A nanobody against a nucleotide kinase, mutant by mutant

Let us begin with a histidine. It sits on a helix of our target, a nucleotide kinase from Acholeplasmataceae, and faces the CDR2 loop of a designed nanobody. Every structure we discuss is computed, and every change in binding is predicted rather than measured.

Here is the target: MITIVTGKINEGKTTALKLMYHEDKKGDGFIAIKKMDGTNVHSFLATKLSTKEQKVLMLHKNYYSESFISTGKIGPYLINLFTLSWVEKSIEKMIKKKVEPIYLDEIGALELDGHGYDRILNKIIEANLDLIVTTRSDLLEKIKEHYNLKDVKVIEVSR

And here is the starting nanobody: QVQLQESGGGLVQAGGSLRLSCAASGSSVSDYIVGWYRQAPGKLRELVAAIFTSGRTHYADSVKGRFTISRDNAKNTVYLQMNSLKAEDTAVYYCNAARKRGNKLNFYWGQGTQVTVSS

A model of the two together, with the target as the first chain:
């Protein structure tokens, strides 16, 4: 079963994923944790649910350093190739071991463009494993179309 | 629909204890996943503990063994017993109730209560 948790920005989609994971205590996956510098967003960390291991996936360009290797950007954020590869390899292991549901947070414009998590999402879907993703409500219909999702459970989050 | 009122915060010395209360009105608290969240200055709000409709509980690693969440359905109240308090527990603590009806998941937040742990 594929479940899409949807809602507006900052409406609790990641909180919903965490509650679902901790209630069921099954599966594994990745959530996005925002790191702040005062009132400014510094970065988004990909965080593995089972281990809590974190790596910077997206860094605001104002905090760029030479140690950060980028493979792309979305808005003001630079995307870390090594972190993306780590997430993809981790999920490939989950697929091989039939770990489900697989949680994957913050699916949106990158994936609609064939980037970000698009490749690994297609692999999960092809494996016919239970998948739980978040997406913004204004992208919901585009995400359904992009992955040809016909029989999906949608949970709408609001505050 | 549900309204939440936190109480029990205050100033306490390290090693001390506090009991936070989240009183619900407008709906039965047993129909909700109820969580305690905290937010320290300059940090994002984090889940501290949750009690699910089944009665099962979850705790953040940083508080496991020190904090206990419980529900009293007769008083329509969820509690957070906080023992062995540390300076890093200083935060505004928020109660949240979450309920899924059909395909909608609604969050309801209290206004928060300040907990300050002095050394």

That histidine is the target's H22. The binder's CDR2 gathers around it and its neighbour E23, while CDR3 runs along the target's C-terminal strand, making backbone hydrogen bonds with E156 and S158. We compare each mutant with the parent sequence, meaning the best design up to that point.

Our first mutant has two replacements in CDR2, F to H at position 52 and R to Y at position 56. The binder's F52 rests against the target's H22 and E23. Its R56 hydrogen-bonds to the backbone of those same residues and lies along E23 and K25. By the model's reckoning, this is a far weaker binder than the parent sequence, and it has no reliable placement on the target. Either replacement could be responsible, and we keep neither.

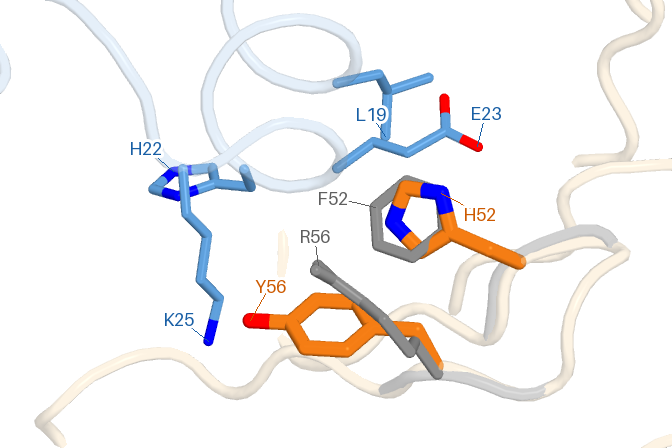
F to H at position 52 and R to Y at position 56, laid onto the parent's pose, with old side chains gray, new ones orange, and the target's L19, H22, E23 and K25 blue. The close-ups each come from a single predicted structure, whose polar contacts are dashed; the description keeps to bonds found in a majority of the models.

Over in CDR3, take L to Y at position 105. The leucine touches the target's A16 and V157, and its backbone pairs with E156 and S158. In the prediction, this mutant behaves as an improved binder. The tyrosine keeps those contacts and also reaches M20 and I155, so the larger ring probably fills more of the hydrophobic space between helix and strand. Elsewhere, the binder's D61 settles against its salt-bridge partner, the target's K52. This becomes the parent sequence.

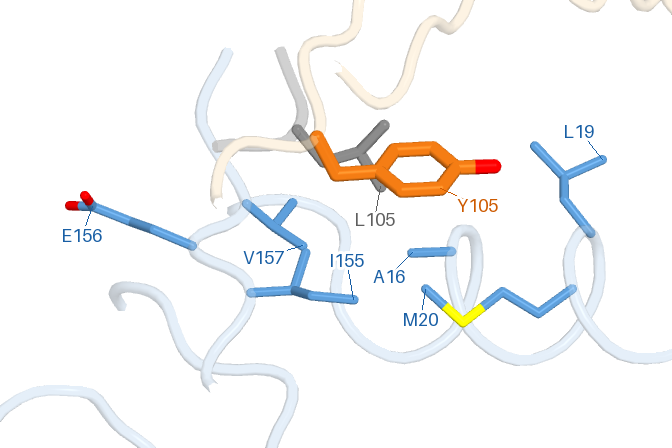
L to Y at position 105, among the target's A16, M20, I155 and V157.

Now consider F to P at position 52, which removes the ring lying on the target's H22 and E23. In silico, this should lower affinity sharply. No dependable pose emerges. Proline offers little reach and constrains the backbone, and either property could hurt here.

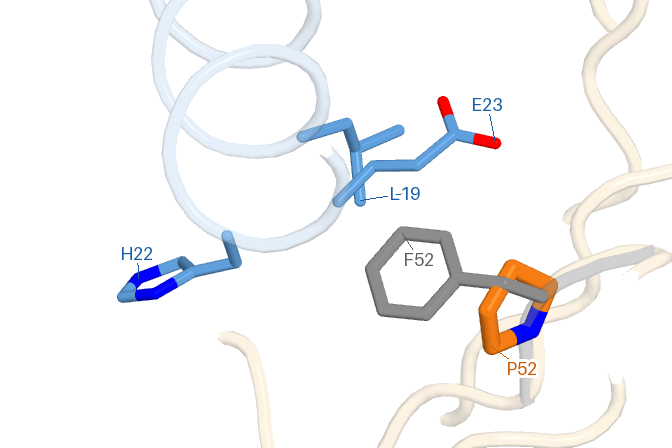
F to P at position 52, laid onto the parent's pose beside the target's L19, H22 and E23.

What about F to L at position 52, which offers the target's H22 and E23 a different hydrophobic side chain? The prediction marks it as strongly affinity-reducing. The binding geometry is again uncertain, and it seems that hydrophobicity alone cannot stand in for the flat phenyl ring.

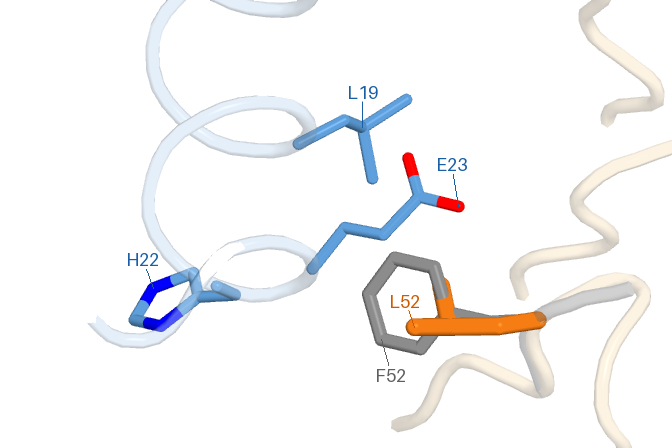
F to L at position 52, superimposed on the parent's pose near the target's L19, H22 and E23.

We change the binder again, R taking the place of that ring against the target's H22 and E23: F to R at position 52. The predicted outcome is a steep decline in binding. You might imagine arginine pairing with E23, but there is no trustworthy pose to support that. A flexible, charged chain is probably a poor substitute for the ring's packing surface.

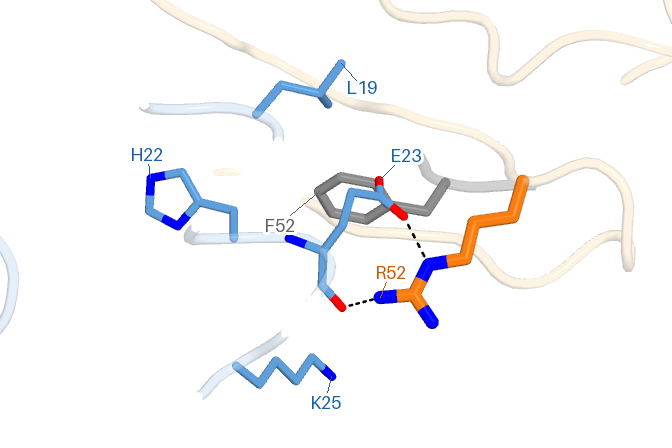
F to R at position 52, with the target's L19, H22, E23 and K25.

Back in CDR3, we have F to Y at position 107. The phenylalanine nestles against the target's G12, T15, A16 and V157, with a backbone hydrogen bond to S158. The model reckons this mutant a much weaker binder than the parent sequence. Yet the tyrosine retains those contacts and adds hydrogen bonds to the backbone of G12 and A16, so the contacts do not explain the loss. Perhaps burying a polar group in such close quarters costs more than the new bonds repay.

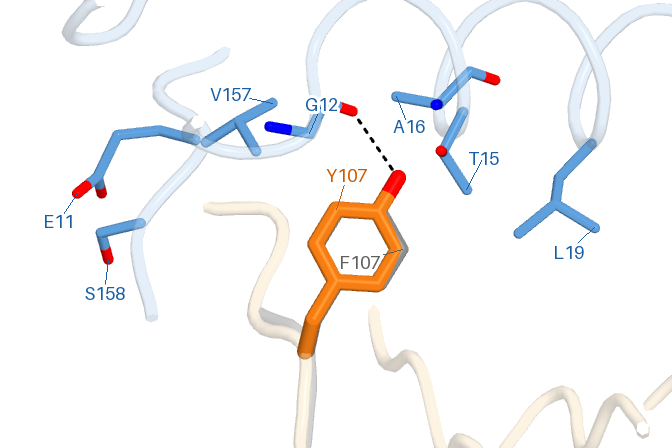
F to Y at position 107, among the target's G12, T15, A16, V157 and S158.

Next is H to Y at position 58, in CDR2, where the binder's histidine leans on the target's H22. As modelled, the mutant behaves much like the parent sequence. Tyrosine leans on H22 too, suggesting that one ring with a polar group serves about as well as another. The parent sequence stays as it is.

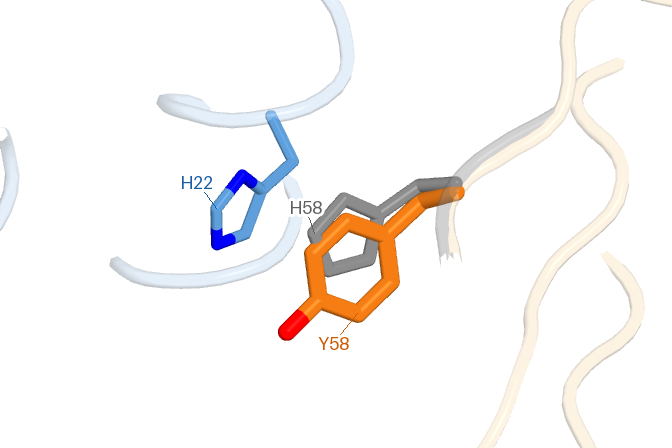
H to Y at position 58, next to the target's H22.

The next mutant combines F to L at position 52 with T to V at position 53. The phenylalanine covers the target's H22 and E23, whereas the threonine only grazes E23. By computation, the pair should greatly lower affinity. The complex has no well-defined arrangement. Leucine at 52 does this by itself, so the valine apparently offers no rescue.

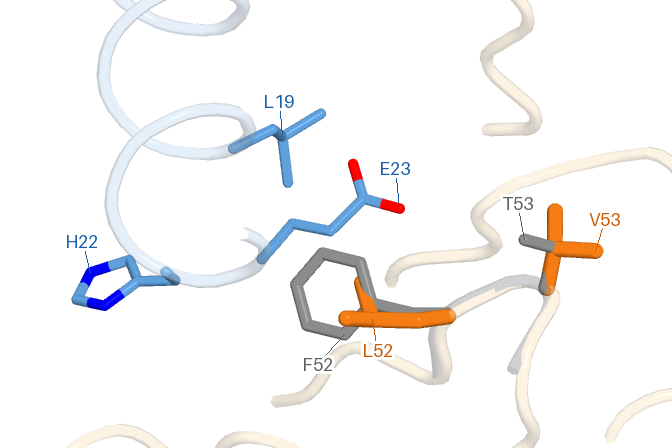
F to L at position 52 and T to V at position 53, laid onto the parent's pose by the target's L19, H22 and E23.

Now take R to T at position 56. Recall that this arginine hydrogen-bonds to the backbone of the target's H22 and E23, while sitting close to the like-charged K25. The predicted verdict is affinity-reducing. Threonine loses the hydrogen bonds and merely brushes K25. The arginine's long reach seems to be worth more than any repulsion it brings, and we retain it.

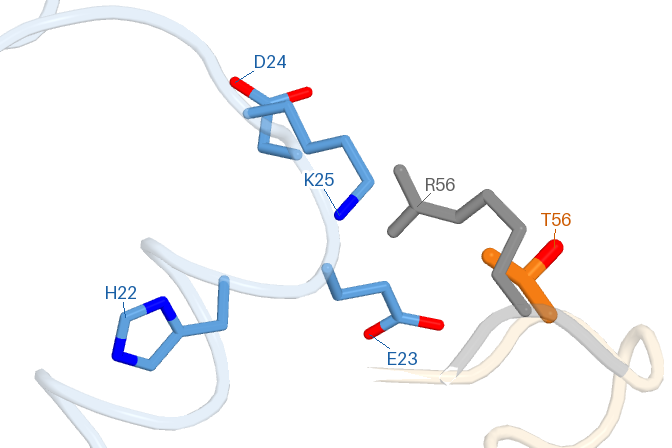
R to T at position 56, with the target's H22, E23, D24 and K25.

Another change to the binder is Y to N at position 105, where the tyrosine spans the target's A16, M20, I155 and V157. The computed outcome is a large decline in binding, and the model cannot place the mutant with any assurance. Set beside leucine and tyrosine, small polar asparagine suggests that this spot rewards a broad nonpolar surface.

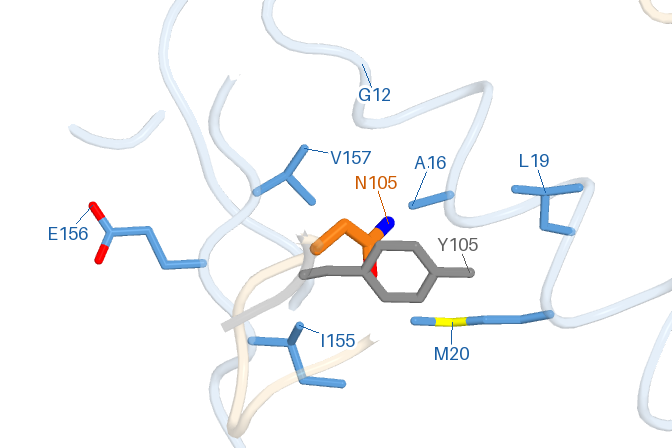
Y to N at position 105, overlaid on the parent's pose among the target's A16, M20, I155 and V157.

We return to the histidine that leans on the target's H22, with H to L at position 58. By the model's estimate, this is a stronger binder than the parent sequence. Leucine still touches H22, and the binder's D61 gives up its close packing with the target's K52, so the contacts offer no clear explanation. Possibly a wholly nonpolar side chain is easier to bury here than histidine or tyrosine. The parent sequence now carries L58 along with Y105.

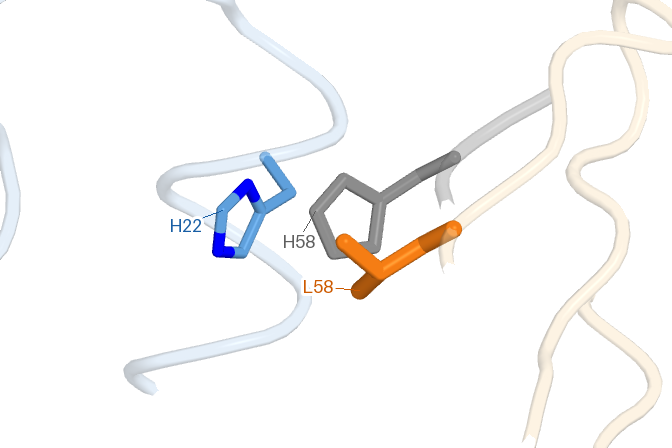
H to L at position 58, beside the target's H22.

Moving to CDR1, we try I to A at position 33. The isoleucine meets L19 on the target's helix. In the calculation, the mutant behaves as a compromised binder. Alanine makes no lasting contact with the target, probably because a methyl group is too short to reach L19. Isoleucine stays.

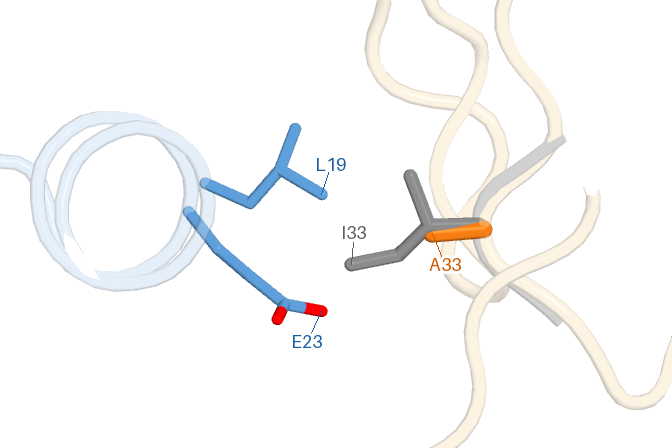
I to A at position 33, with the target's L19 and E23.

In CDR3, consider K to R at position 104, where the lysine forms a salt bridge with the target's E156. In silico, this should leave affinity about where it is. Arginine makes the same bridge, so either positive side chain appears to serve. The parent sequence keeps its lysine.

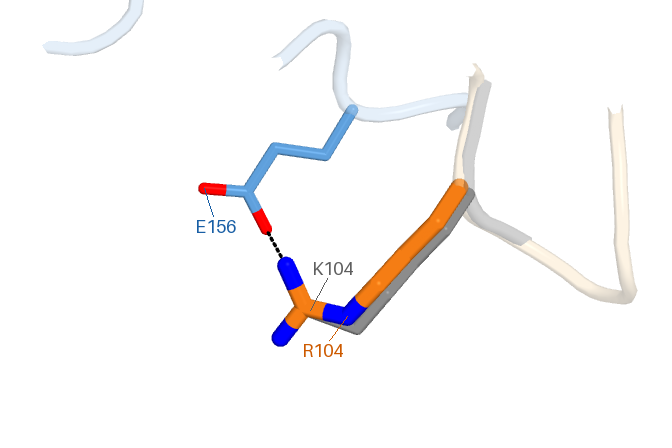
K to R at position 104, opposite the target's E156.

Then comes F to H at position 107, replacing the ring tucked against the target's G12, T15, A16 and V157. The model classes this as severely affinity-reducing and finds no convincing pose. Histidine and tyrosine both bring polar atoms to this position and both fare badly, which points to a preference for a purely nonpolar ring.

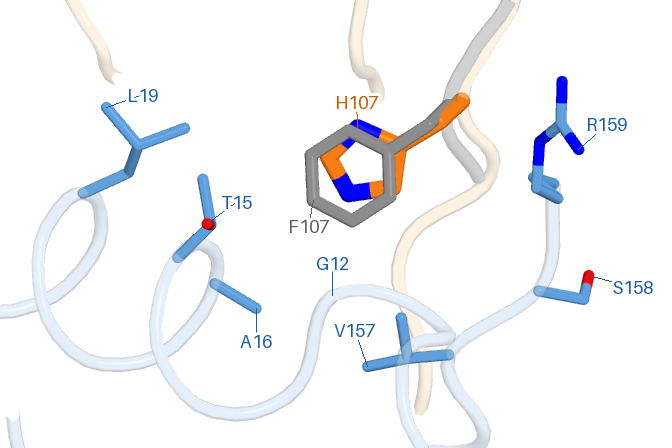
F to H at position 107, laid onto the parent's pose among the target's G12, T15, A16 and V157.

We now make the replacement F to S at position 52. In the current parent sequence, this phenylalanine touches the target's L19 as well as H22 and E23. The expected outcome is a major drop in binding. The mutant has no settled pose, and serine is presumably too small to cover that stretch of helix. Taken together, the replacements here suggest that size, flatness and nonpolar character all matter.

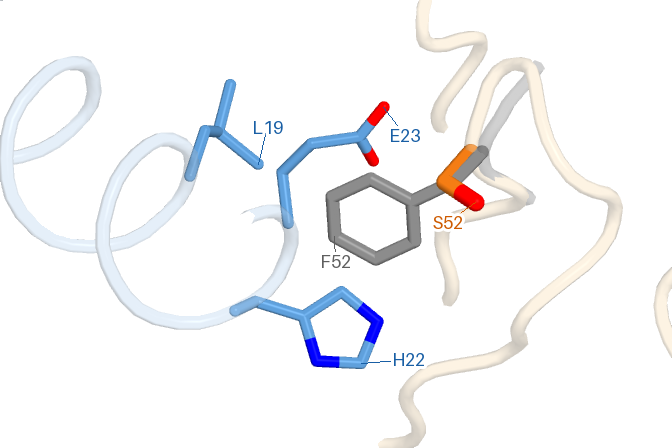
F to S at position 52, near the target's L19, H22 and E23.

Here is a mutant with V to N at position 34, in CDR1, and K to L at position 100, in CDR3. The valine has no persistent contact with the target. The lysine rests on the target's I155, near the positively charged K153. The model judges this a stronger binder than the parent sequence. Leucine keeps the I155 contact, the asparagine makes no regular contact, and the binder's F107 now also reaches the target's L19. Relief of charge repulsion is a plausible reason, but we cannot assign the credit to either replacement alone. Both enter the parent sequence.

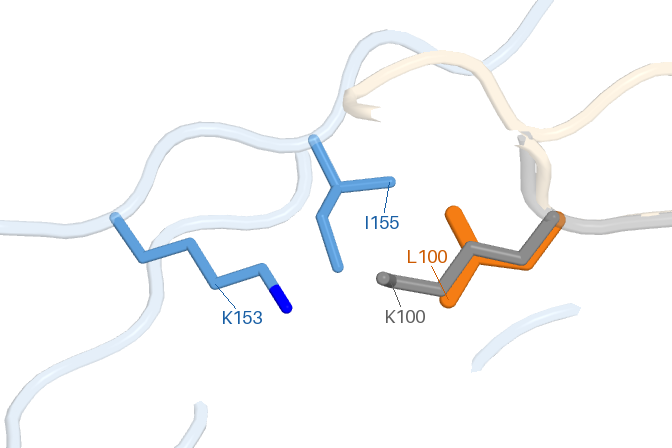
K to L at position 100, with the target's K153 and I155.

Further along CDR3 we have N to L at position 103. The asparagine pairs with the target's E156, backbone to backbone. In the prediction, the mutant behaves as a binder roughly equivalent to the parent sequence. Leucine preserves that bond and adds a contact with K153, to no evident benefit. The main chain probably does the work here, and we stay with asparagine.

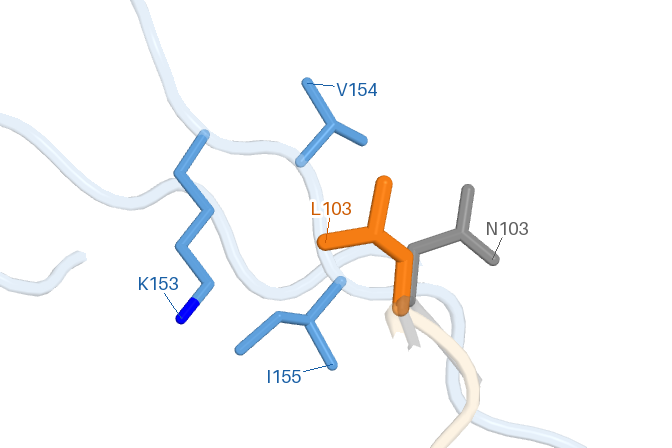
N to L at position 103, alongside the target's K153, V154 and I155.

Now take L to G at position 100, removing the side chain that rests on the target's I155. By computation, this should scarcely alter affinity. Glycine has no sustained contact with the target, so the leucine's packing seems to contribute little. The earlier gain may therefore come from losing the lysine, from the asparagine at 34, or from both. The parent sequence is unchanged.

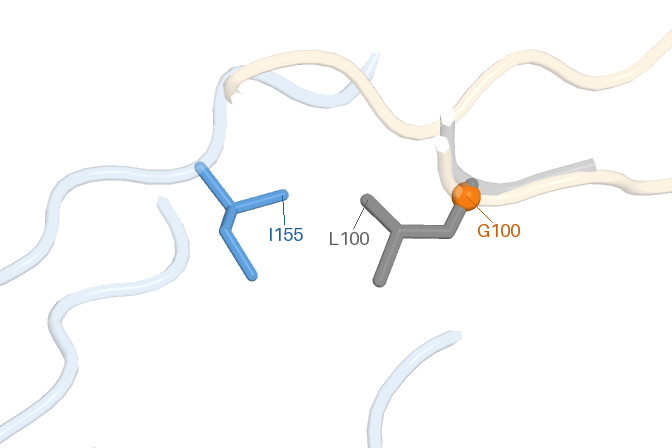
L to G at position 100, beside the target's I155.

That leaves our best design, which carries V to N at position 34, H to L at position 58, K to L at position 100 and L to Y at position 105. It is predicted to bind far better than the starting nanobody, and its interface is modelled with confidence.

Here is its sequence: QVQLQESGGGLVQAGGSLRLSCAASGSSVSDYINGWYRQAPGKLRELVAAIFTSGRTLYADSVKGRFTISRDNAKNTVYLQMNSLKAEDTAVYYCNAARLRGNKYNFYWGQGTQVTVSS

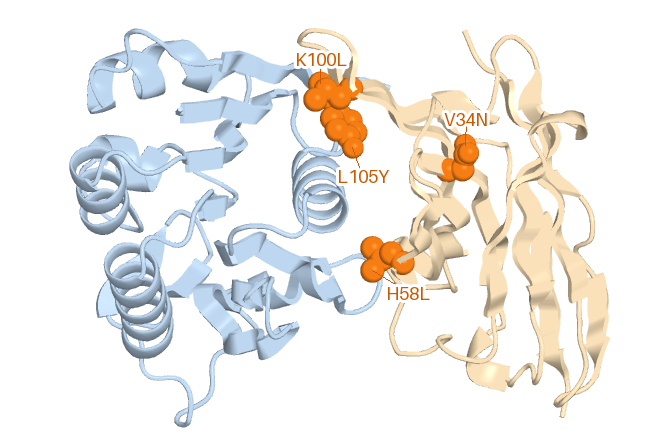
The whole final complex, with the target pale blue, the binder pale orange, and side chains that differ from the start as orange spheres.

So what does this target want from a binder? In CDR3, the predictions favor a backbone paired with the target's E156 and S158, a large side chain such as tyrosine at 105, and phenylalanine at 107. In CDR2, around the histidine where we began, they favor phenylalanine at 52, an arginine at 56 that reaches the target's backbone, and nonpolar leucine at 58. Isoleucine does better than alanine at 33, although its contact with the target's L19 is not a steady feature of the final complex.

The binder's positions 103 and 104 tolerate the replacements tried, and uncharged leucine and glycine serve about equally at 100, both in the company of N34. In the framework, Y37 meets the target's T15, L44 meets its K34 and M36, and D61 bridges to its K52, but no mutant tests these positions. What the predictions disfavor is shortening the side chains at 33, 56 or 105, adding polarity to the ring at 107, and giving up the phenylalanine at 52.